Side-chain changes in a minibinder for a histidine kinase

The target is a histidine kinase from Alphaproteobacteria, possibly a single domain of it, with the sequence: MAQILKPDDLKKISEDAIMEQLKEDLAKKRQSDQANEDMKKAFQSRDVAPQAAERINAAVRAAASRGVREVLVLRFPASFTNDGGRSINNAEPDWPNSLEGFGKRAFQYFEKELRPLGFKVRAEIVSFPDGVPGDVGMYLAW

The starting design is a 73-residue minibinder: GAGQELNRRHREFEAAFLEFQVRRTRETAERFLRIAREFERFLEENAGRLDPLGVEIVTGQIRRKSREVRAFL

Backbone model:
């Protein structure tokens, strides 16, 4: 009798396992949500670094030495734009109006400091985790 | 799943486009266009199992980049 589990005992075992997986999934979701919120707060407050010119020079030199005429300079979640990346994807003339936080400040820096030098800025969605739009990549082109 | 396959094909598509941008040869252009056609077919066959926004965005990228590569030819 004590050696053989009854069907009700097996059902209980299954139910306990399902509940434990649900607890684990909820804990992972809470951690992920907090990380996303922290990243968004940092993105909203981040300013263009004083060393931006040095970093840009290094990036464009590296890209040029590989024969490419553009380089990724900023990557952030499409959800950090006010339209989920839609205007960027469609190359709408006013796509910069979708930018917020550091994305907007970085674009303003590029317009002020880099466009007069002959650079162009473009953006596109660069990843699709599970088929869903992920990150925006902003590129400096020449 | 279909979402993971979309992401994999997108990486392949981007790599092929980059190779074309660097080398700018008929061979790399034709390879890119083949990969783009296969990706477009995948989207058509699997649209019902994919996120609609992802399909919309990738379809736009395929069309725009394919147009650029065809203009090179």

All structures here are computed, and every verdict on binding comes from a predicted interface rather than an experiment.

The first step combines N7→R in the binder's first helix with R64→L in its third, and is predicted to impair binding severely. N7 lies against the target's F128 and hydrogen-bonds to its backbone, while R64 only grazes the target's N89. The variant cannot be placed reliably, so its contacts are unknown and neither substitution can be singled out. The starting design remains the incumbent, the best design so far and the base for each new step.

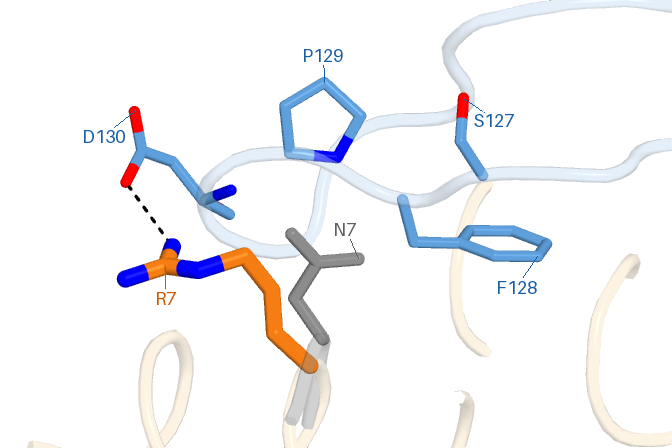
N7→R beside the target's F128, P129 and D130, with the old side chain gray, the new one orange and target residues blue. Dashes in these pictures mark polar contacts in a single prediction; the text counts only contacts that most of the models share.

With V58→Q and K65→E, both in the third helix, the modelled interface deteriorates sharply. V58 gives the target's F128 a nonpolar surface, and K65 forms a salt bridge with the target's E124. A polar amide by the ring or an acid facing another acid could each be costly, but no dependable complex emerges to tell them apart. Both are dropped.

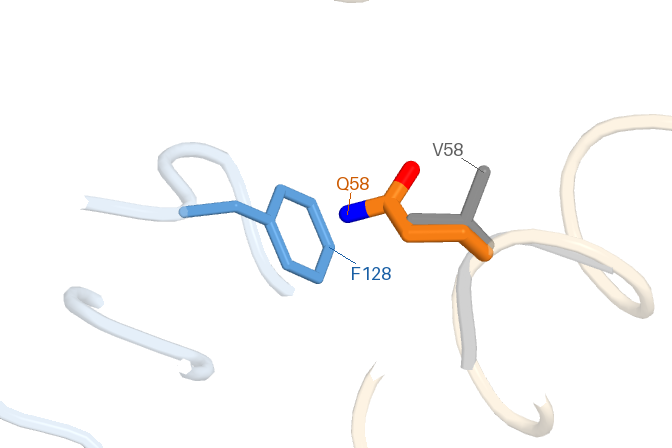
V58→Q near the target's F128, with the variant overlaid on the earlier pose.

Q21→L, in the first helix, leaves predicted binding about the same. Glutamine and leucine both just brush the target's E70, so the amide seems to contribute little in this design. The incumbent keeps Q21.

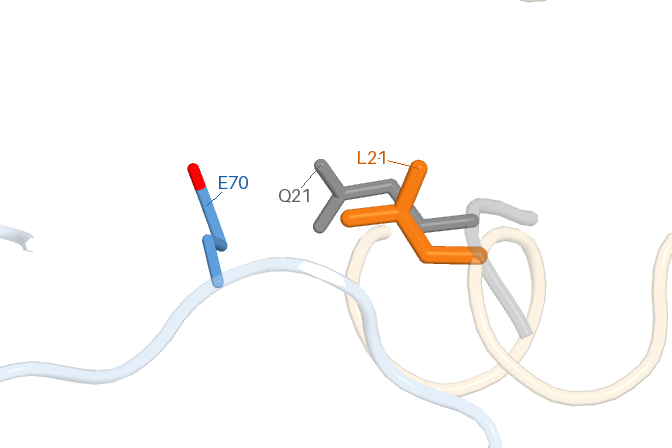
Q21→L and the target's E70.

Shortening a third-helix side chain with L53→A makes no appreciable difference to the modelled interface. Alanine still rests against the target's P133 as leucine does, which suggests that a small nonpolar group is enough here. With nothing gained, L53 stays.

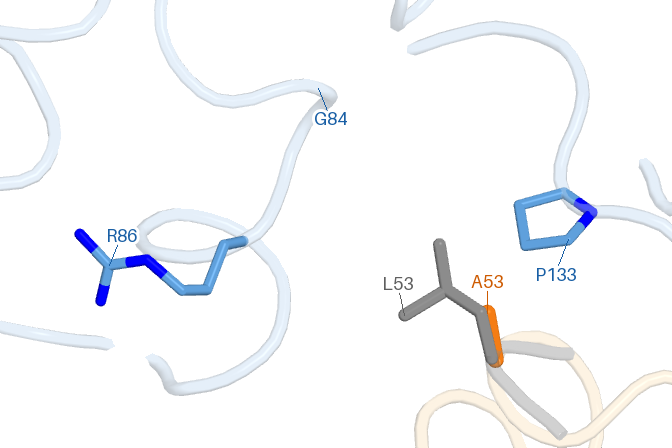
L53→A with the target's G84, R86 and P133.

The pair L6→W and R64→Q is predicted to impair binding greatly. In the incumbent, L6 of the first helix sits against the target's F128 and G131, and R64 has only its slight contact with N89. Tryptophan may be too large for that loop, but the variant's placement is uncertain and the loss of the arginine could matter as well. Neither is kept.

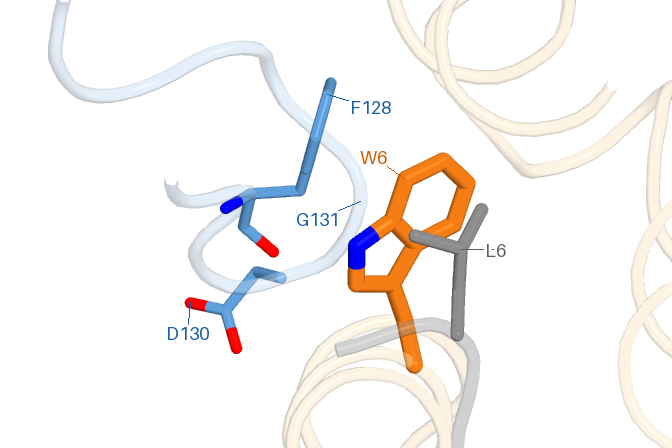
L6→W against the target's F128, D130 and G131.

Under Q21→W alone, the modelled interface deteriorates badly. Q21 hardly reaches the target's E70, yet the tryptophan variant has no credible bound arrangement. Since leucine is tolerated, the bulk of the indole is a likelier cause than the loss of the amide. The incumbent stands.

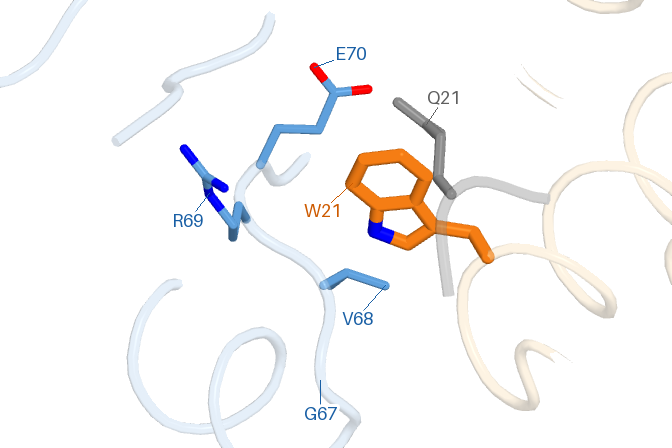
Q21→W beside the target's G67, V68, R69 and E70.

I57→A, in the third helix, is predicted to improve binding. Isoleucine touches the target's N89, I125, F128 and P133, whereas alanine keeps only F128. Elsewhere, the binder's Q21 gains a hydrogen bond to the target's E70, and its K65 comes near the like-charged R122 of the target. Removing a branched side chain may let the helices settle differently, in a way that outweighs both the lost packing and the possible repulsion. This variant becomes the incumbent.

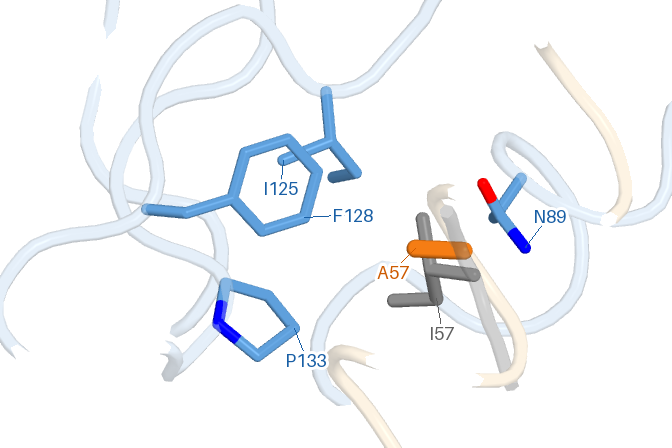
I57→A among the target's N89, I125, F128 and P133.

Making E56→A and R64→E together in the third helix brings a large deterioration of the modelled interface. E56 skims the target's N89 and N90, and R64 now skims its A91. Such marginal contacts do not explain the result, and the variant gives no trustworthy geometry to inspect. The pair is discarded.

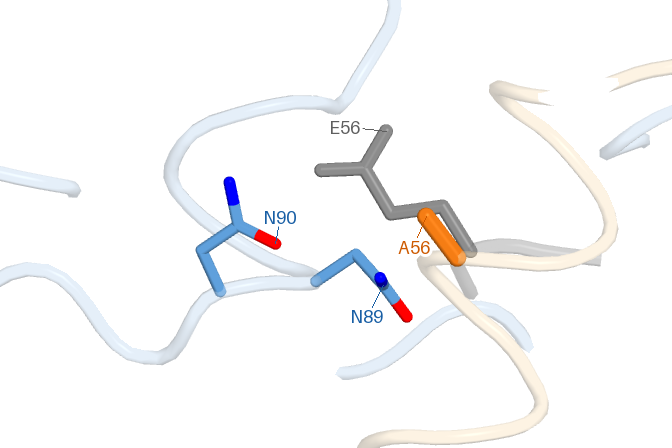
E56→A near the target's N89 and N90, superimposed on the earlier pose.

K65→H is predicted to impair binding heavily. The lysine lies near the target's R122 but pairs with its E124, and the histidine variant cannot be docked with confidence. Histidine is shorter and mostly uncharged at neutral pH, so it probably cannot sustain the salt bridge. That reading also fits the earlier step containing K65→E, and the lysine is retained.

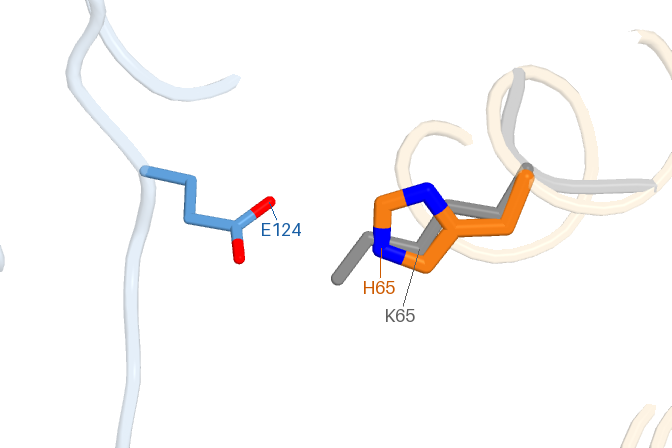
K65→H and the target's E124, with the variant set onto the earlier pose.

The modelled interface deteriorates steeply with N7→F. Asparagine both touches the target's F128 and hydrogen-bonds to its backbone. A phenyl ring offers no hydrogen bond and needs more room, either of which could explain why no reliable complex is found. The incumbent is unchanged.

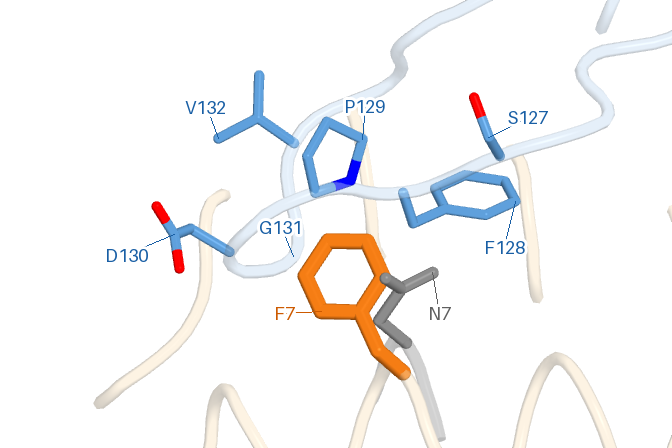
N7→F along the target's S127 to V132, overlaid on the earlier pose.

The next step joins Q21→I, V22→L, L53→F and E56→I, and predicted binding is much worse. Isoleucine cannot make Q21's hydrogen bond to the target's E70, and phenylalanine adds bulk where L53 meets the target's P133. V22 lies at the fringe of the target's R66 and V68, and E56 at the fringe of N89 and N90. With the binder's position unresolved, the loss cannot be apportioned, and all four are set aside.

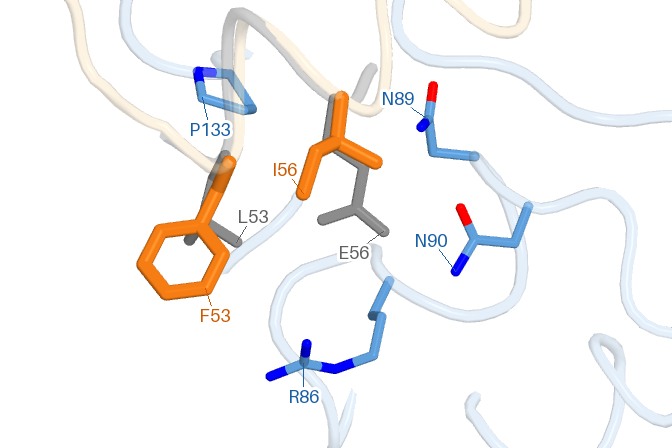
L53→F and E56→I near the target's R86, N89, N90 and P133, superimposed on the earlier pose.

L6→F with L18→E, both in the first helix, causes the modelled interface to deteriorate drastically. L6 fits against the target's F128 and G131, while L18 by now only lightly touches its R66 and V68. The variant has no convincing placement. This is another loss involving an aromatic at position 6, though the new charge at position 18 could equally be responsible. Both leucines stay.

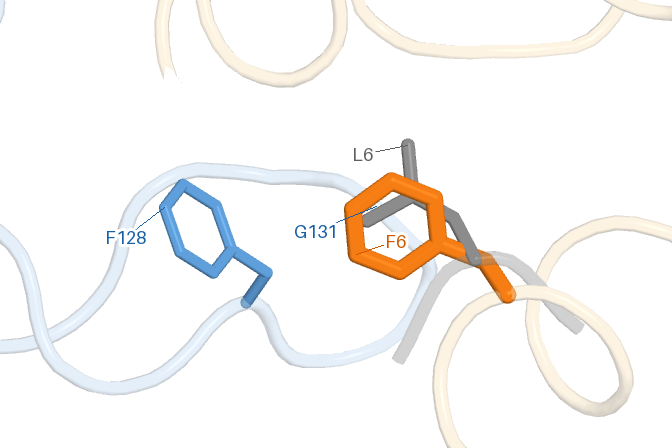
L6→F beside the target's F128 and G131.

On its own, R64→E is predicted to impair binding severely. Arginine makes only glancing contact with the target's A91, while glutamate has no consistent target contact and the binder takes up a different pose. The local contacts do not account for this, although the charge reversal may disturb the binder's overall electrostatics. This substitution could be enough to explain the earlier loss alongside E56→A, and it is not adopted.

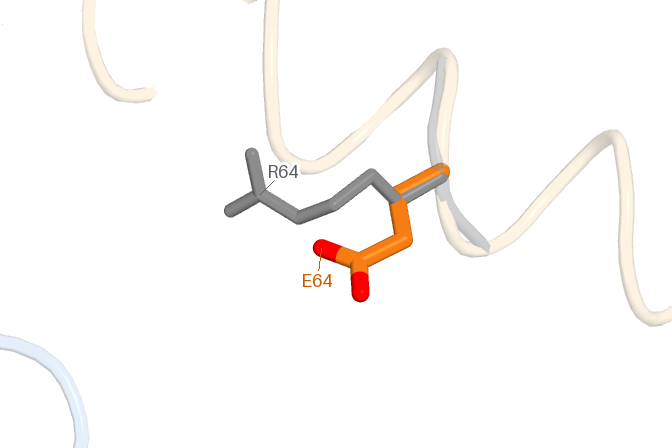
R64→E with the old binder laid onto the new pose, where no target residue is near enough to draw.

With F17→R in the first helix and G54→A in the third, the modelled interface improves. F17 has no steady contact with the target, but arginine forms a salt bridge with its E70, despite lying near its R122. Alanine nestles against the target's F128 and P133, which glycine only brushes. The binder's Q21 also gains contact with the target's V68, while its D51 loses contact with V132. The salt bridge and the closer packing are both plausible causes, and the two substitutions enter the incumbent together.

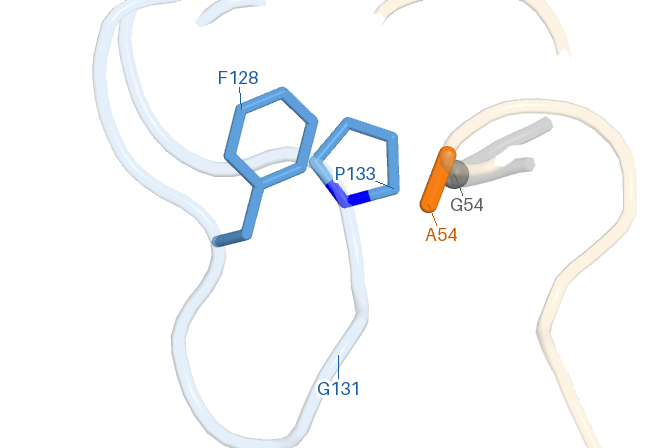
G54→A with the target's F128, G131 and P133.

Predicted binding is essentially unchanged by G60→N in the third helix. Glycine makes no lasting target contact, and asparagine adds a hydrogen bond to the backbone of the target's N89. The bond may only repay the cost of taking those polar groups away from water. G60 is kept.

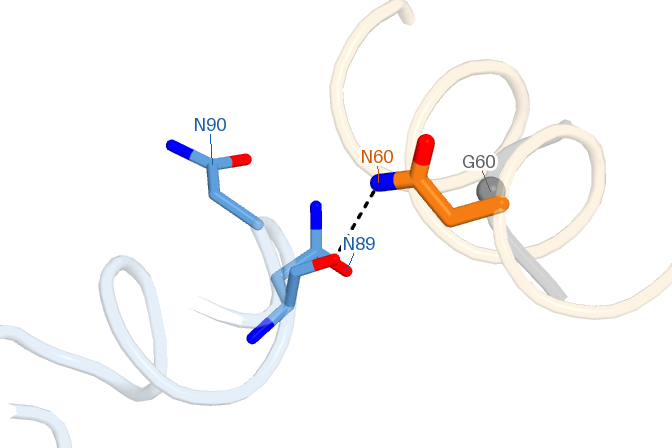
G60→N near the target's N89 and N90.

Together, N7→E, F13→L, R24→K and A54→G are predicted to improve binding. N7 at this stage touches the target's F128 without its earlier hydrogen bond, and glutamate keeps the contact while bonding to the backbone of D130. In a binder loop, K24 hydrogen-bonds to the backbone of the target's G67, where R24 has no stable contact. Neither residue at position 13 engages the target steadily. Restoring G54 loosens the packing against F128 and P133, while the binder's D51 regains the target's V132 and its K65 no longer sits close to R122.

The new backbone hydrogen bonds are an attractive explanation, but no substitution is isolated. All four carry forward, so the incumbent keeps R17 without the alanine that arrived with it.

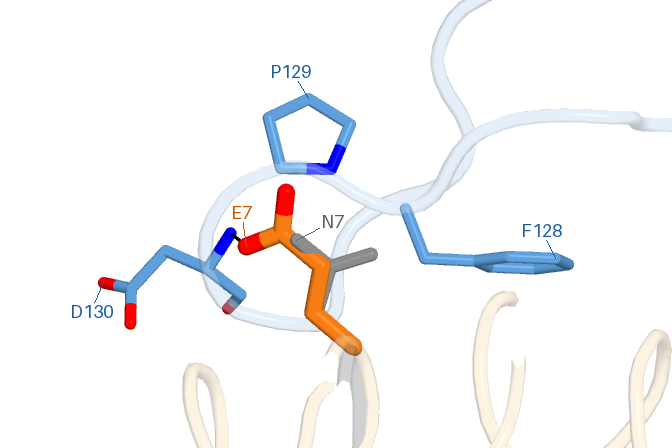
N7→E beside the target's F128, P129 and D130.

A large deterioration of the modelled interface follows H10→M, V22→Q, Q61→Y and R64→W. In the first helix, H10 lies across the target's V126 and F128, and V22 is barely within reach of R66 and V68. In the third, Q61 hydrogen-bonds to the backbone of the target's I125, and R64 now rests on its A91. Several established contacts are disturbed at once, and no reliable structure shows which matters. None of the substitutions is retained.

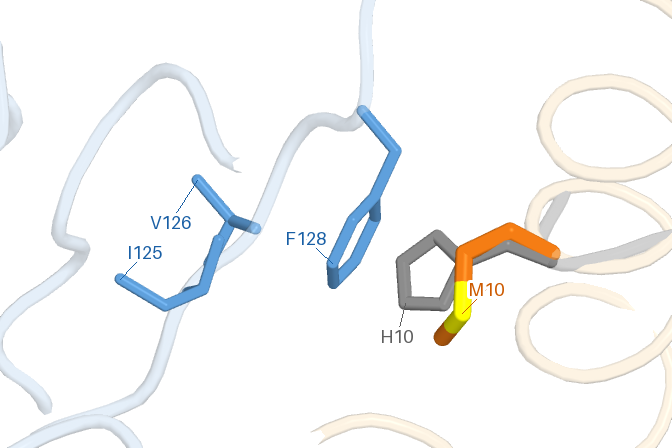
H10→M by the target's I125, V126 and F128, with the variant set onto the earlier pose.

V58→L neither improves nor impairs predicted binding to any clear degree. Leucine meets the target's F128 as valine does, and the binder's Q61 picks up a contact with the target's E124. The position appears to accept either aliphatic side chain, and the incumbent keeps valine.

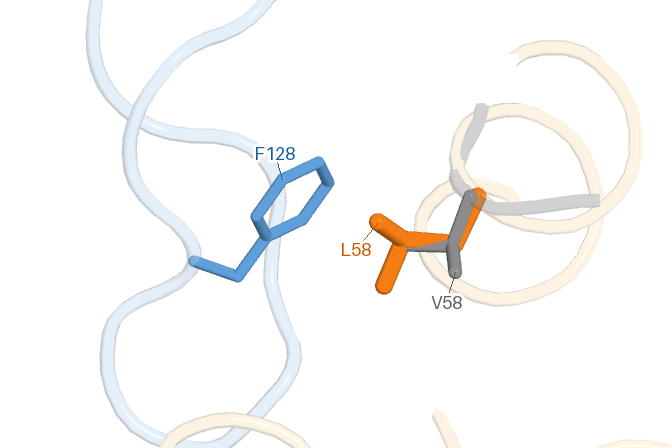
V58→L against the target's F128.

The combination of R17→I, D51→T, E56→D and A57→Q is predicted to impair binding greatly. It removes R17's salt bridge with the target's E70 and puts a longer, polar side chain where A57 meets F128. It also alters D51, the loop residue against the target's V132, and E56, at the margin of N89 and N90. The changes at 17 and 57 are natural suspects given the earlier gains, but the complex is too uncertain to confirm this. The incumbent holds.

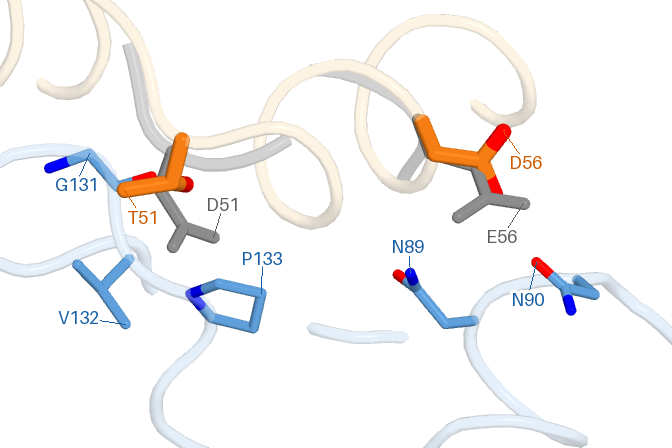
D51→T and E56→D near the target's N89, N90, G131, V132 and P133, overlaid on the earlier pose.

The best design overall carries N7→E, F13→L, F17→R, R24→K and I57→A. Its interface is modelled with confidence, and it is predicted to bind far better than the starting design. Its sequence is: GAGQELERRHRELEAARLEFQVRKTRETAERFLRIAREFERFLEENAGRLDPLGVEAVTGQIRRKSREVRAFL

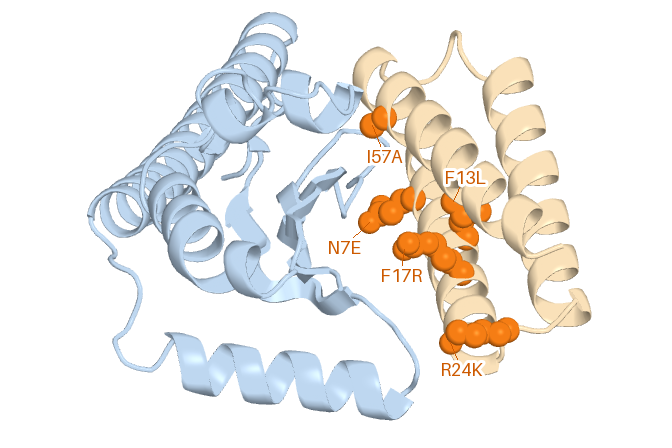
The whole final complex, with the target pale blue, the binder pale orange and side chains that differ from the start as orange spheres.

The predictions favor a binder that surrounds the target's F128 with side chains of modest size. L6, E7 and H10 do this from the first helix, and A57 and V58 from the third. Alanine is preferred to isoleucine at 57, valine or leucine serves at 58, and leucine or alanine covers the target's P133 from position 53. Position 7 appears to suit a mid-sized polar residue that can bond to the loop's backbone.

Around this patch, the favored design makes hydrogen bonds to the target's main chain, from E7 to D130, Q61 to I125 and K24 to G67. The backbones of its G3, Q4 and L53 also bond to the target's G131, D130 and N89, respectively. The target's acidic strand residues appear to want long basic partners, with K65 facing E124 and R17 facing E70, supported by Q21. R64, against the target's A91, is worth keeping, since every variant that replaces it is predicted to bind far worse.

The clearest things to avoid, each modelled alone, are phenylalanine at 7, tryptophan at 21, histidine at 65 and glutamate at 64. Aromatics at 6, 53 and 61 also appear in large predicted losses, but only alongside other substitutions. Added contact is not enough in itself: the hydrogen bond from N60 brings no predicted gain, while trimming I57 gives up contacts and improves the modelled interface.